An arginine on one strand of the target, a thioesterase from Gammaproteobacteria, is the landmark of this site: it hydrogen-bonds to two consecutive backbone positions of the starting nanobody. All structures and binding effects here are model predictions, and experiments might find otherwise.

Target: MDAERAERILQRLNASNRNTLMETIGISYTAVGEDFLEARMEIGPVVHQPMGILHGGASAALAESVGSAASALQLDLDRQFAVGMALDIQHLKSVRSGAVTARAEAIHLGRSTHLWDIRLRDEQDRTIAVSRLSMMVLDRSD

Starting nanobody: QVQLVESGGGLVQVGGSLRLSCVVSGSIFSLAVIGWYRQAPGKRREMVADILISGKAFYAGSVKGRFTISRDNAKKTSYLQMNNVKPEDTGVYYCRLRGSRTYWGQGTQVTVSS

Predicted starting complex, target first:
Amino acid sequence: MDAERAERILQRLNASNRNTLMETIGISYTAVGEDFLEARMEIGPVVHQPMGILHGGASAALAESVGSAASALQLDLDRQFAVGMALDIQHLKSVRSGAVTARAEAIHLGRSTHLWDIRLRDEQDRTIAVSRLSMMVLDRSD
Amino acid sequence: QVQLVESGGGLVQVGGSLRLSCVVSGSIFSLAVIGWYRQAPGKRREMVADILISGKAFYAGSVKGRFTISRDNAKKTSYLQMNNVKPEDTGVYYCRLRGSRTYWGQGTQVTVSS
């Protein structure tokens, strides 16, 4: 993958966030490679829970978004698509401000199932959550 | 082989300016997010700024409006322009390259004297 292709992928992914949950909570895609995708989300009132720390559900939405987009990049979307099957997330650290970076790395890219390992980190590179996302790969009908 | 070499650190007076450089050897520079991080004595390394392959930049709140990150893909170099420096900007500044793998430079010391 060259830099021009990587930039086009990120631009297209970020453009597709228009009028979605990702736009509303401020998710943007920041880096891509052959088997990984990264996204970033700023921490502010939109994603706070009542005690003023990052909402665990916002972290889950970030994990789901980056893993789902990563699966889509692995597919021929004219012939296939992927849907979320299961997400788990373990919240390890609270964070109040700054930004969260989520990185999805492929564990398994099978014909019918993708499994992603997703690590969420704060601006001090501390792991604040770990997640796994399984995706079901489906064929489009003729 | 990928190597990152920072330069431009040193002593600077409060309110002064300093420009750090990070030269990257290898072809991966243009594919990567380039960041500057800093570590003060007794503290964890923290993000200062990141710059994407598109040129879009992100800054830690403590440096926003004072520091500017840039990249020159032809020279495989990232710059951190530090303006209006404060005592809390003292630390070792590291260049970080994030692509398929993460690479760190050796660091360059910045000391802000009053």

Residues are numbered sequentially along each chain, without an antibody numbering scheme. The landmark is target Arg103, and the site also takes in the target's N-terminal helix, neighboring strands and a charged loop around Asp125. Every change is made to the binder, starting from the best design so far, called the baseline.

## Trial 1: three loops

With p.Ser30Gly, p.Leu52Thr and p.Thr102Ser, the modelled interaction gets stronger. Binder position 30 gives up a faint contact with target Ala3, while 102 still has no stable partner. The smaller Thr52 rests against target Thr30 as leucine did, and binder Val33 now joins it there. That extra packing may help, though no single change can be credited. All three enter the baseline.

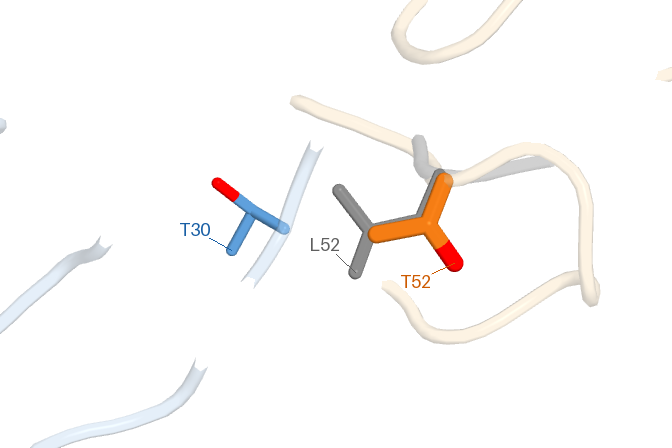
The p.Leu52Thr change beside target Thr30, with the old side chain gray, the new one orange and target residues blue. Throughout, dashed lines are the polar contacts of just the one model drawn; the text goes by what most predictions agree on, which may be fewer bonds.

## Trial 2: position 53

The change p.Ile53Ser makes a poorer predicted binder. In CDR2, Ile53 leans on Glu7 of the target helix, whereas serine makes no lasting contact. Glutamate has a nonpolar stem beneath its charge, which serine is probably too short and polar to cover.

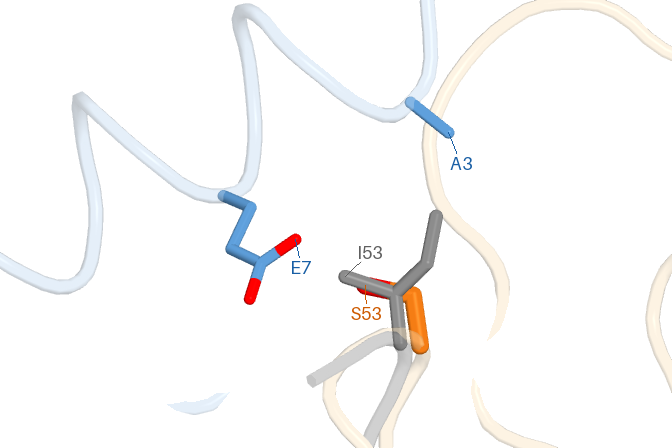
The p.Ile53Ser change near target Ala3 and Glu7.

## Trial 3: two aromatics

Combining p.Ile53Phe and p.Phe58Trp sends computed binding sharply down. The original CDR2 residues meet target Glu7, and target Thr30 and Arg40, respectively. The variant has no reliable placement on the target. Larger rings may fit poorly, but either change could be responsible.

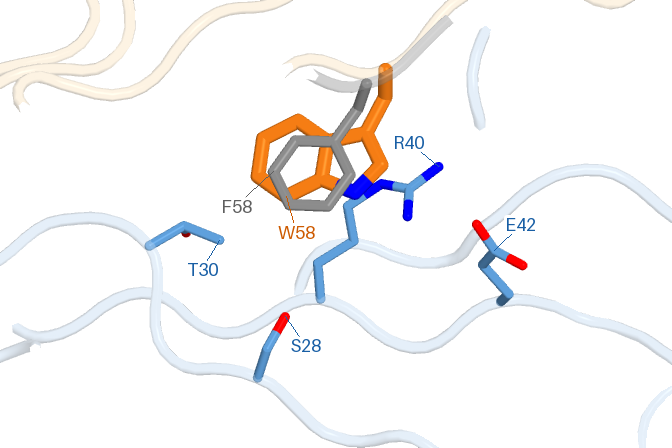
The p.Phe58Trp change near target Ser28, Thr30 and Arg40.

## Trial 4: position 96

After p.Arg96His, the modelled interaction gets much weaker. Arg96 in CDR3 forms a salt bridge with target Asp125; with histidine, the whole arrangement becomes uncertain. Histidine is shorter and mostly neutral, so this single change suggests a need for arginine's reach and charge.

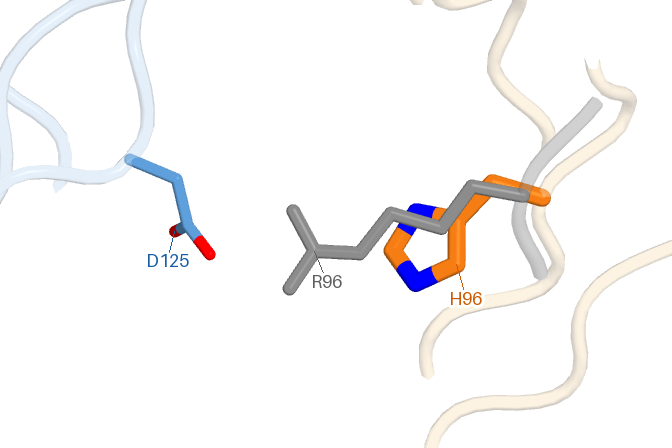
The p.Arg96His change beside target Asp125.

## Trial 5: positions 58 and 99

The variant carrying p.Phe58Asp and p.Gly99Val is a far poorer predicted binder, with no dependable pose. Aspartate removes the ring lying against target Thr30 and Arg40. Valine restricts the CDR3 backbone where Gly99 hydrogen-bonds to target Arg103. Either disturbance might suffice.

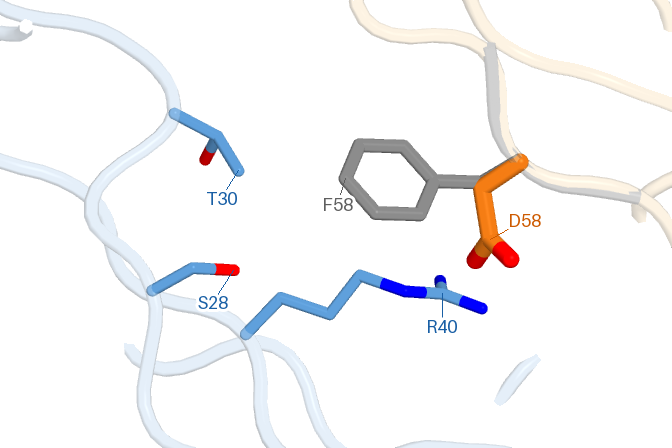
The p.Phe58Asp change, laid onto the baseline pose, near target Thr30 and Arg40.

## Trial 6: positions 32 and 102

Under p.Ala32Val and p.Ser102Thr, computed binding goes down steeply. Neither original residue holds a steady target contact, so contacts do not explain why the model can no longer place the binder. Thr102 was tolerated in the starting design, which casts suspicion on the branched Val32 in CDR1, without proof.

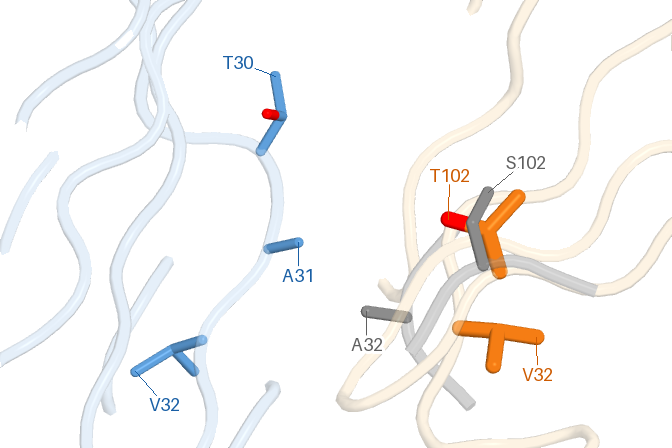
The p.Ala32Val and p.Ser102Thr changes, with target Thr30, Ala31 and Val32.

## Trial 7: positions 99 and 100

Together, p.Gly99Thr and p.Ser100Asn make the modelled interaction far weaker. Both original residues bond to target Arg103 through their backbone, and the variant finds no convincing arrangement. Side chains influence backbone shape, so these larger ones may disfavor the conformation those bonds need.

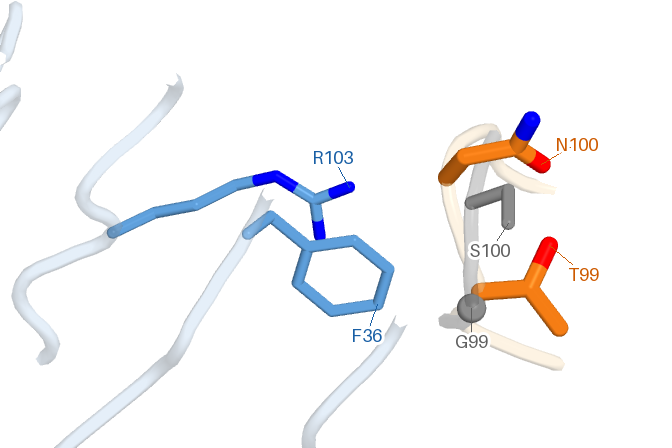
The p.Gly99Thr and p.Ser100Asn changes near target Phe36 and Arg103.

## Trial 8: position 28

With p.Ile28Thr, computed binding goes up. This CDR1 position has no steady target contact before or after, leaving the gain unexplained by contacts. A more polar residue might suit the loop itself. Thr28 joins the baseline.

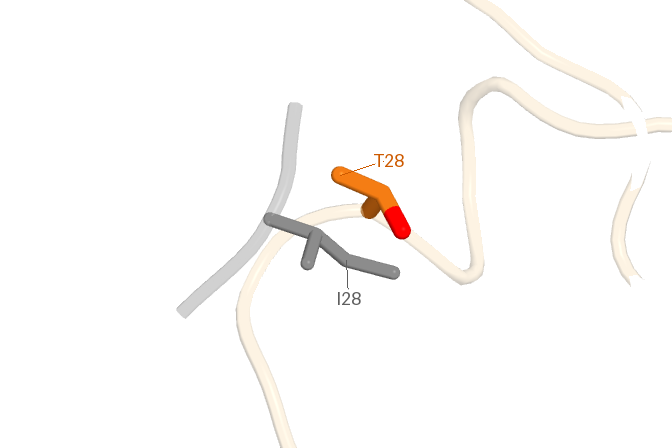
The p.Ile28Thr change, with no target residue close enough to be drawn.

## Trial 9: positions 54, 98 and 100

Introducing p.Ser54Trp, p.Arg98Glu and p.Ser100Val yields a much poorer predicted binder, whose position is unresolved. In the baseline, Ser54 touches target Glu7, Arg98 packs and forms a salt bridge with target Glu38, and Ser100 bonds to target Arg103. Reversing the charge opposite Glu38 plausibly turns attraction into repulsion, although the other changes may contribute.

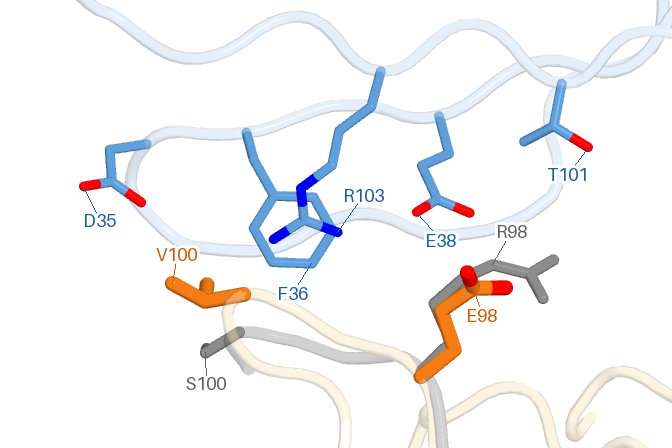
The p.Arg98Glu and p.Ser100Val changes, laid onto the baseline pose, near target Glu38 and Arg103.

## Trial 10: position 58

On its own, p.Phe58Val makes the modelled interaction much weaker. Phenylalanine covers target Thr30 and Arg40, but the valine variant cannot be placed with confidence. Hydrophobicity alone seems insufficient: a flat ring can lie along an arginine in a way that valine cannot.

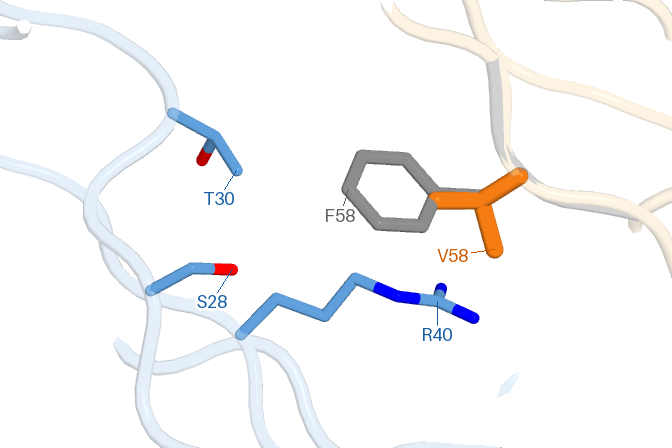
The p.Phe58Val change, laid onto the baseline pose, near target Thr30 and Arg40.

## Trial 11: positions 30, 33 and 96

With p.Gly30Trp, p.Val33Gln and p.Arg96Tyr, computed binding goes far down, and no trustworthy complex emerges. The replaced residues graze target Ala3, pack against target Thr30 and pair with target Asp125, respectively. Losing the salt bridge would fit trial 4, but the two CDR1 changes cannot be cleared.

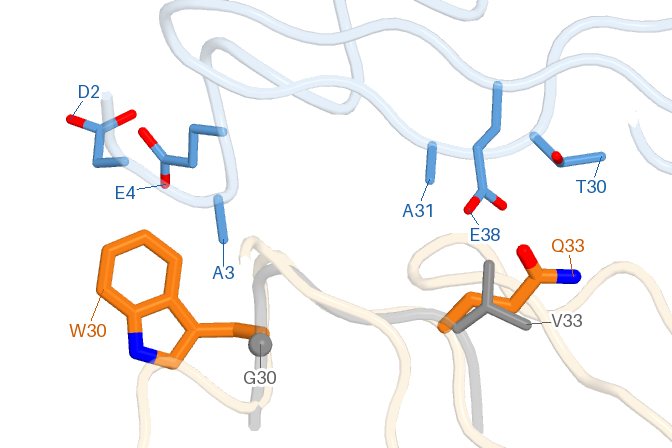
The p.Gly30Trp and p.Val33Gln changes, laid onto the baseline pose, near target Ala3 and Thr30.

## Trial 12: positions 30, 31 and 52

The combination of p.Gly30Arg, p.Leu31Val and p.Thr52Leu is a better predicted binder. Arg30 packs against target Ala3, which glycine only brushed. Val31 keeps target Asp2 and Ala3, and the restored Leu52 keeps target Thr30. Meanwhile, binder Val33 and Phe58 lose their packing on target Thr30, and Ser54 leaves target Glu7. Fuller contact at the helix tip may outweigh those losses. All three changes are carried forward.

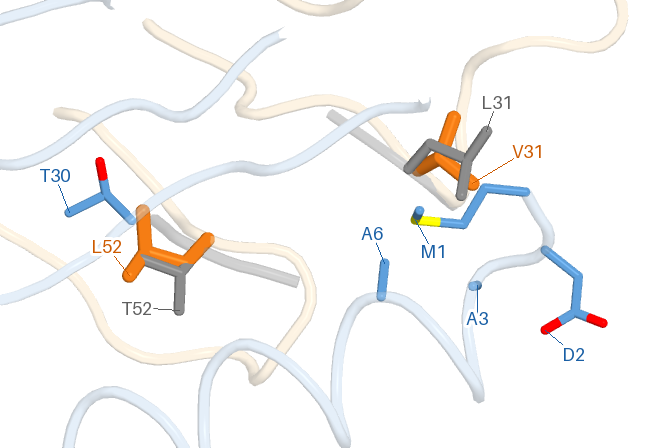
The p.Leu31Val and p.Thr52Leu changes near target Asp2, Ala3 and Thr30.

## Trial 13: position 53

Following p.Ile53Tyr, the modelled interaction gets weaker. Isoleucine sits against target Ala6 and Glu7; tyrosine meets Ala3 instead, and binder Val31 loses target Asp2. Since serine also fares worse here, the helix seems to favor a medium-sized aliphatic side chain.

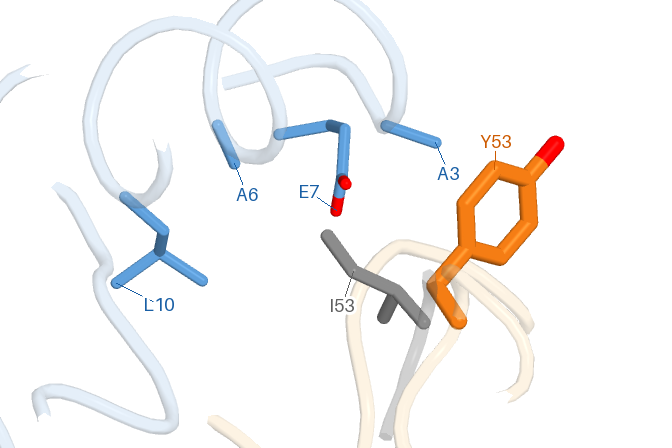
The p.Ile53Tyr change near target Ala3, Ala6, Glu7 and Leu10.

## Trial 14: positions 30, 52 and 53

Computed binding goes down heavily with p.Arg30Gly, p.Leu52Glu and p.Ile53Gly, and the pose becomes unreliable. The glycines remove side chains that cover target Ala3, Ala6 and Glu7, while glutamate puts a charge where leucine meets target Thr30. So much lost nonpolar surface is a plausible cause.

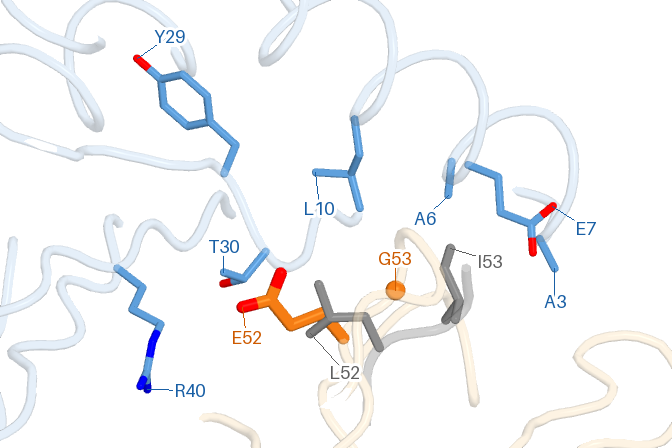
The p.Leu52Glu and p.Ile53Gly changes near target Ala6, Glu7 and Thr30.

## Trial 15: positions 30, 52 and 58

Applying p.Arg30Lys, p.Leu52Ile and p.Phe58Thr gives a far poorer predicted binder with no settled orientation. The first two are conservative changes, facing target Ala3 and Thr30. The third removes the ring from target Arg40 and, given trial 10, is the likeliest cause.

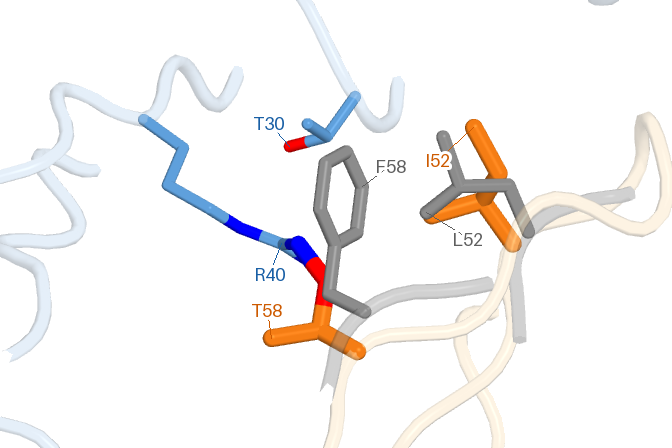
The p.Leu52Ile and p.Phe58Thr changes near target Thr30 and Arg40.

## Trial 16: positions 31 and 32

With p.Val31Leu and p.Ala32Ser, the modelled interaction gets stronger. The restored Leu31 touches target Asp2 and Ala3 just as valine did, and Ser32, like alanine, has no stable partner. These contacts offer no clear explanation, though CDR1 may sit slightly differently. Both changes pass into the baseline.

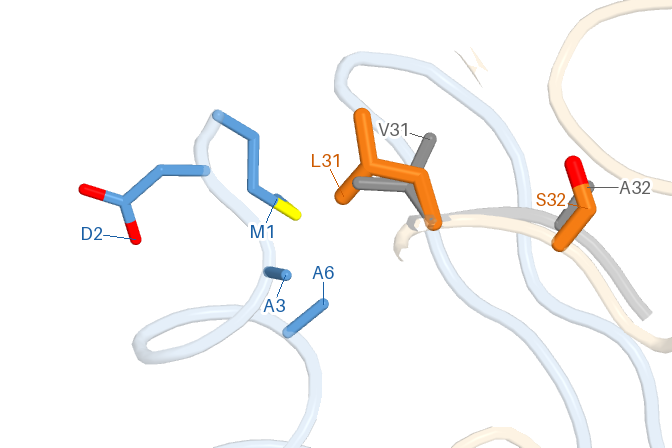
The p.Val31Leu and p.Ala32Ser changes near target Asp2, Ala3 and Ala6.

## Trial 17: positions 33, 53 and 99

After p.Val33Tyr, p.Ile53Val and p.Gly99Tyr, computed binding goes sharply down, leaving the pose in doubt. In the baseline, Val33 skims target Thr30 and Ala31, Ile53 spans target Ala6, Glu7 and Leu10, and Gly99 bonds to target Arg103. The tyrosines may crowd the strands, while valine may cover less of the helix.

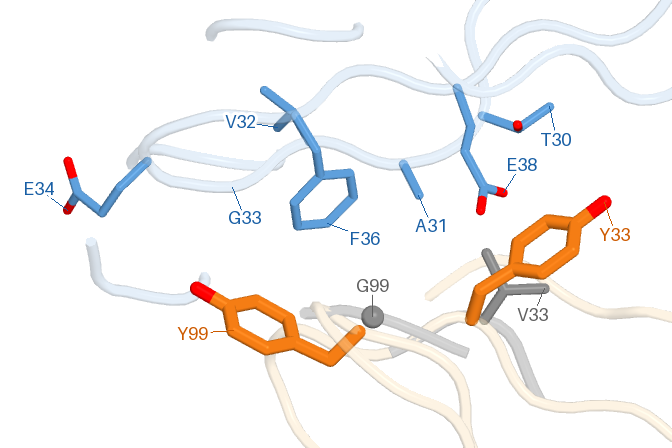
The p.Val33Tyr and p.Gly99Tyr changes, laid onto the baseline pose, near target Thr30, Ala31 and Phe36.

## Trial 18: positions 58 and 100

The pair p.Phe58Gln and p.Ser100Phe makes the modelled interaction far weaker, with no credible placement. Glutamine replaces the ring on target Arg40, and phenylalanine adds bulk where the backbone bonds to target Arg103. Their effects cannot be separated.

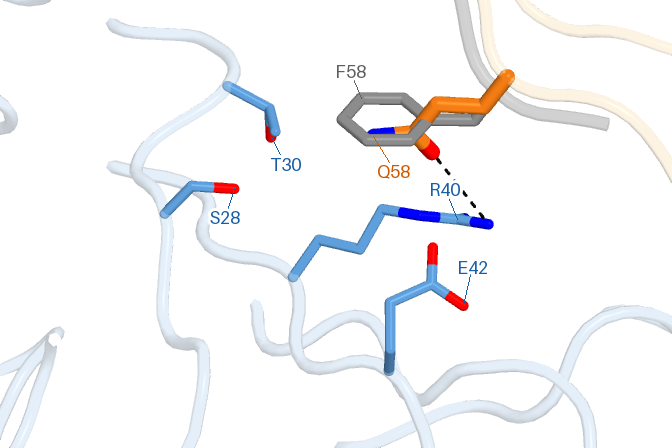
The p.Phe58Gln change near target Thr30 and Arg40.

## What the target wants

The best design comes from trial 16 and is a far better predicted binder than the start, with a confidently modelled interface. Its net changes are p.Ile28Thr, p.Ser30Arg, p.Ala32Ser and p.Thr102Ser.

Final nanobody: QVQLVESGGGLVQVGGSLRLSCVVSGSTFRLSVIGWYRQAPGKRREMVADILISGKAFYAGSVKGRFTISRDNAKKTSYLQMNNVKPEDTGVYYCRLRGSRSYWGQGTQVTVSS

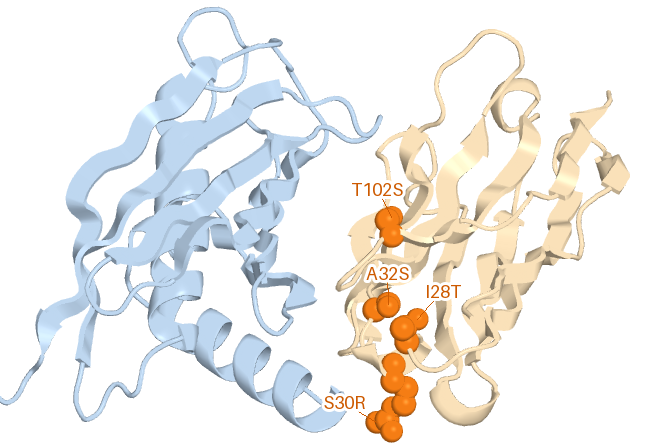
The final complex, with the target pale blue, the binder pale orange and side chains that differ from the start as orange spheres.

The predictions favor keeping three binder residues, each supported by single changes: the long, positive Arg96 for target Asp125, aromatic Phe58 for target Arg40, and aliphatic Ile53 for target Ala6, Glu7 and Leu10. Combined changes also point, less firmly, to positive Arg98 opposite target Glu38 and to small Gly99 and Ser100, whose backbone meets target Arg103.

Binder Met47 makes a backbone hydrogen bond with target Glu123, and binder Arg44 lies against the like-charged target Arg126; neither is tested. Binder position 52 accommodates leucine or threonine against target Thr30.

The gains all involve CDR1, where the predictions favor polar Thr28 and Ser32, with Arg30 and Leu31 covering the tip of the target helix; only Thr28 is tested alone. They argue against removing the salt-bridging arginines, replacing Phe58, shrinking or enlarging Ile53, and adding bulk at binder positions 99 and 100.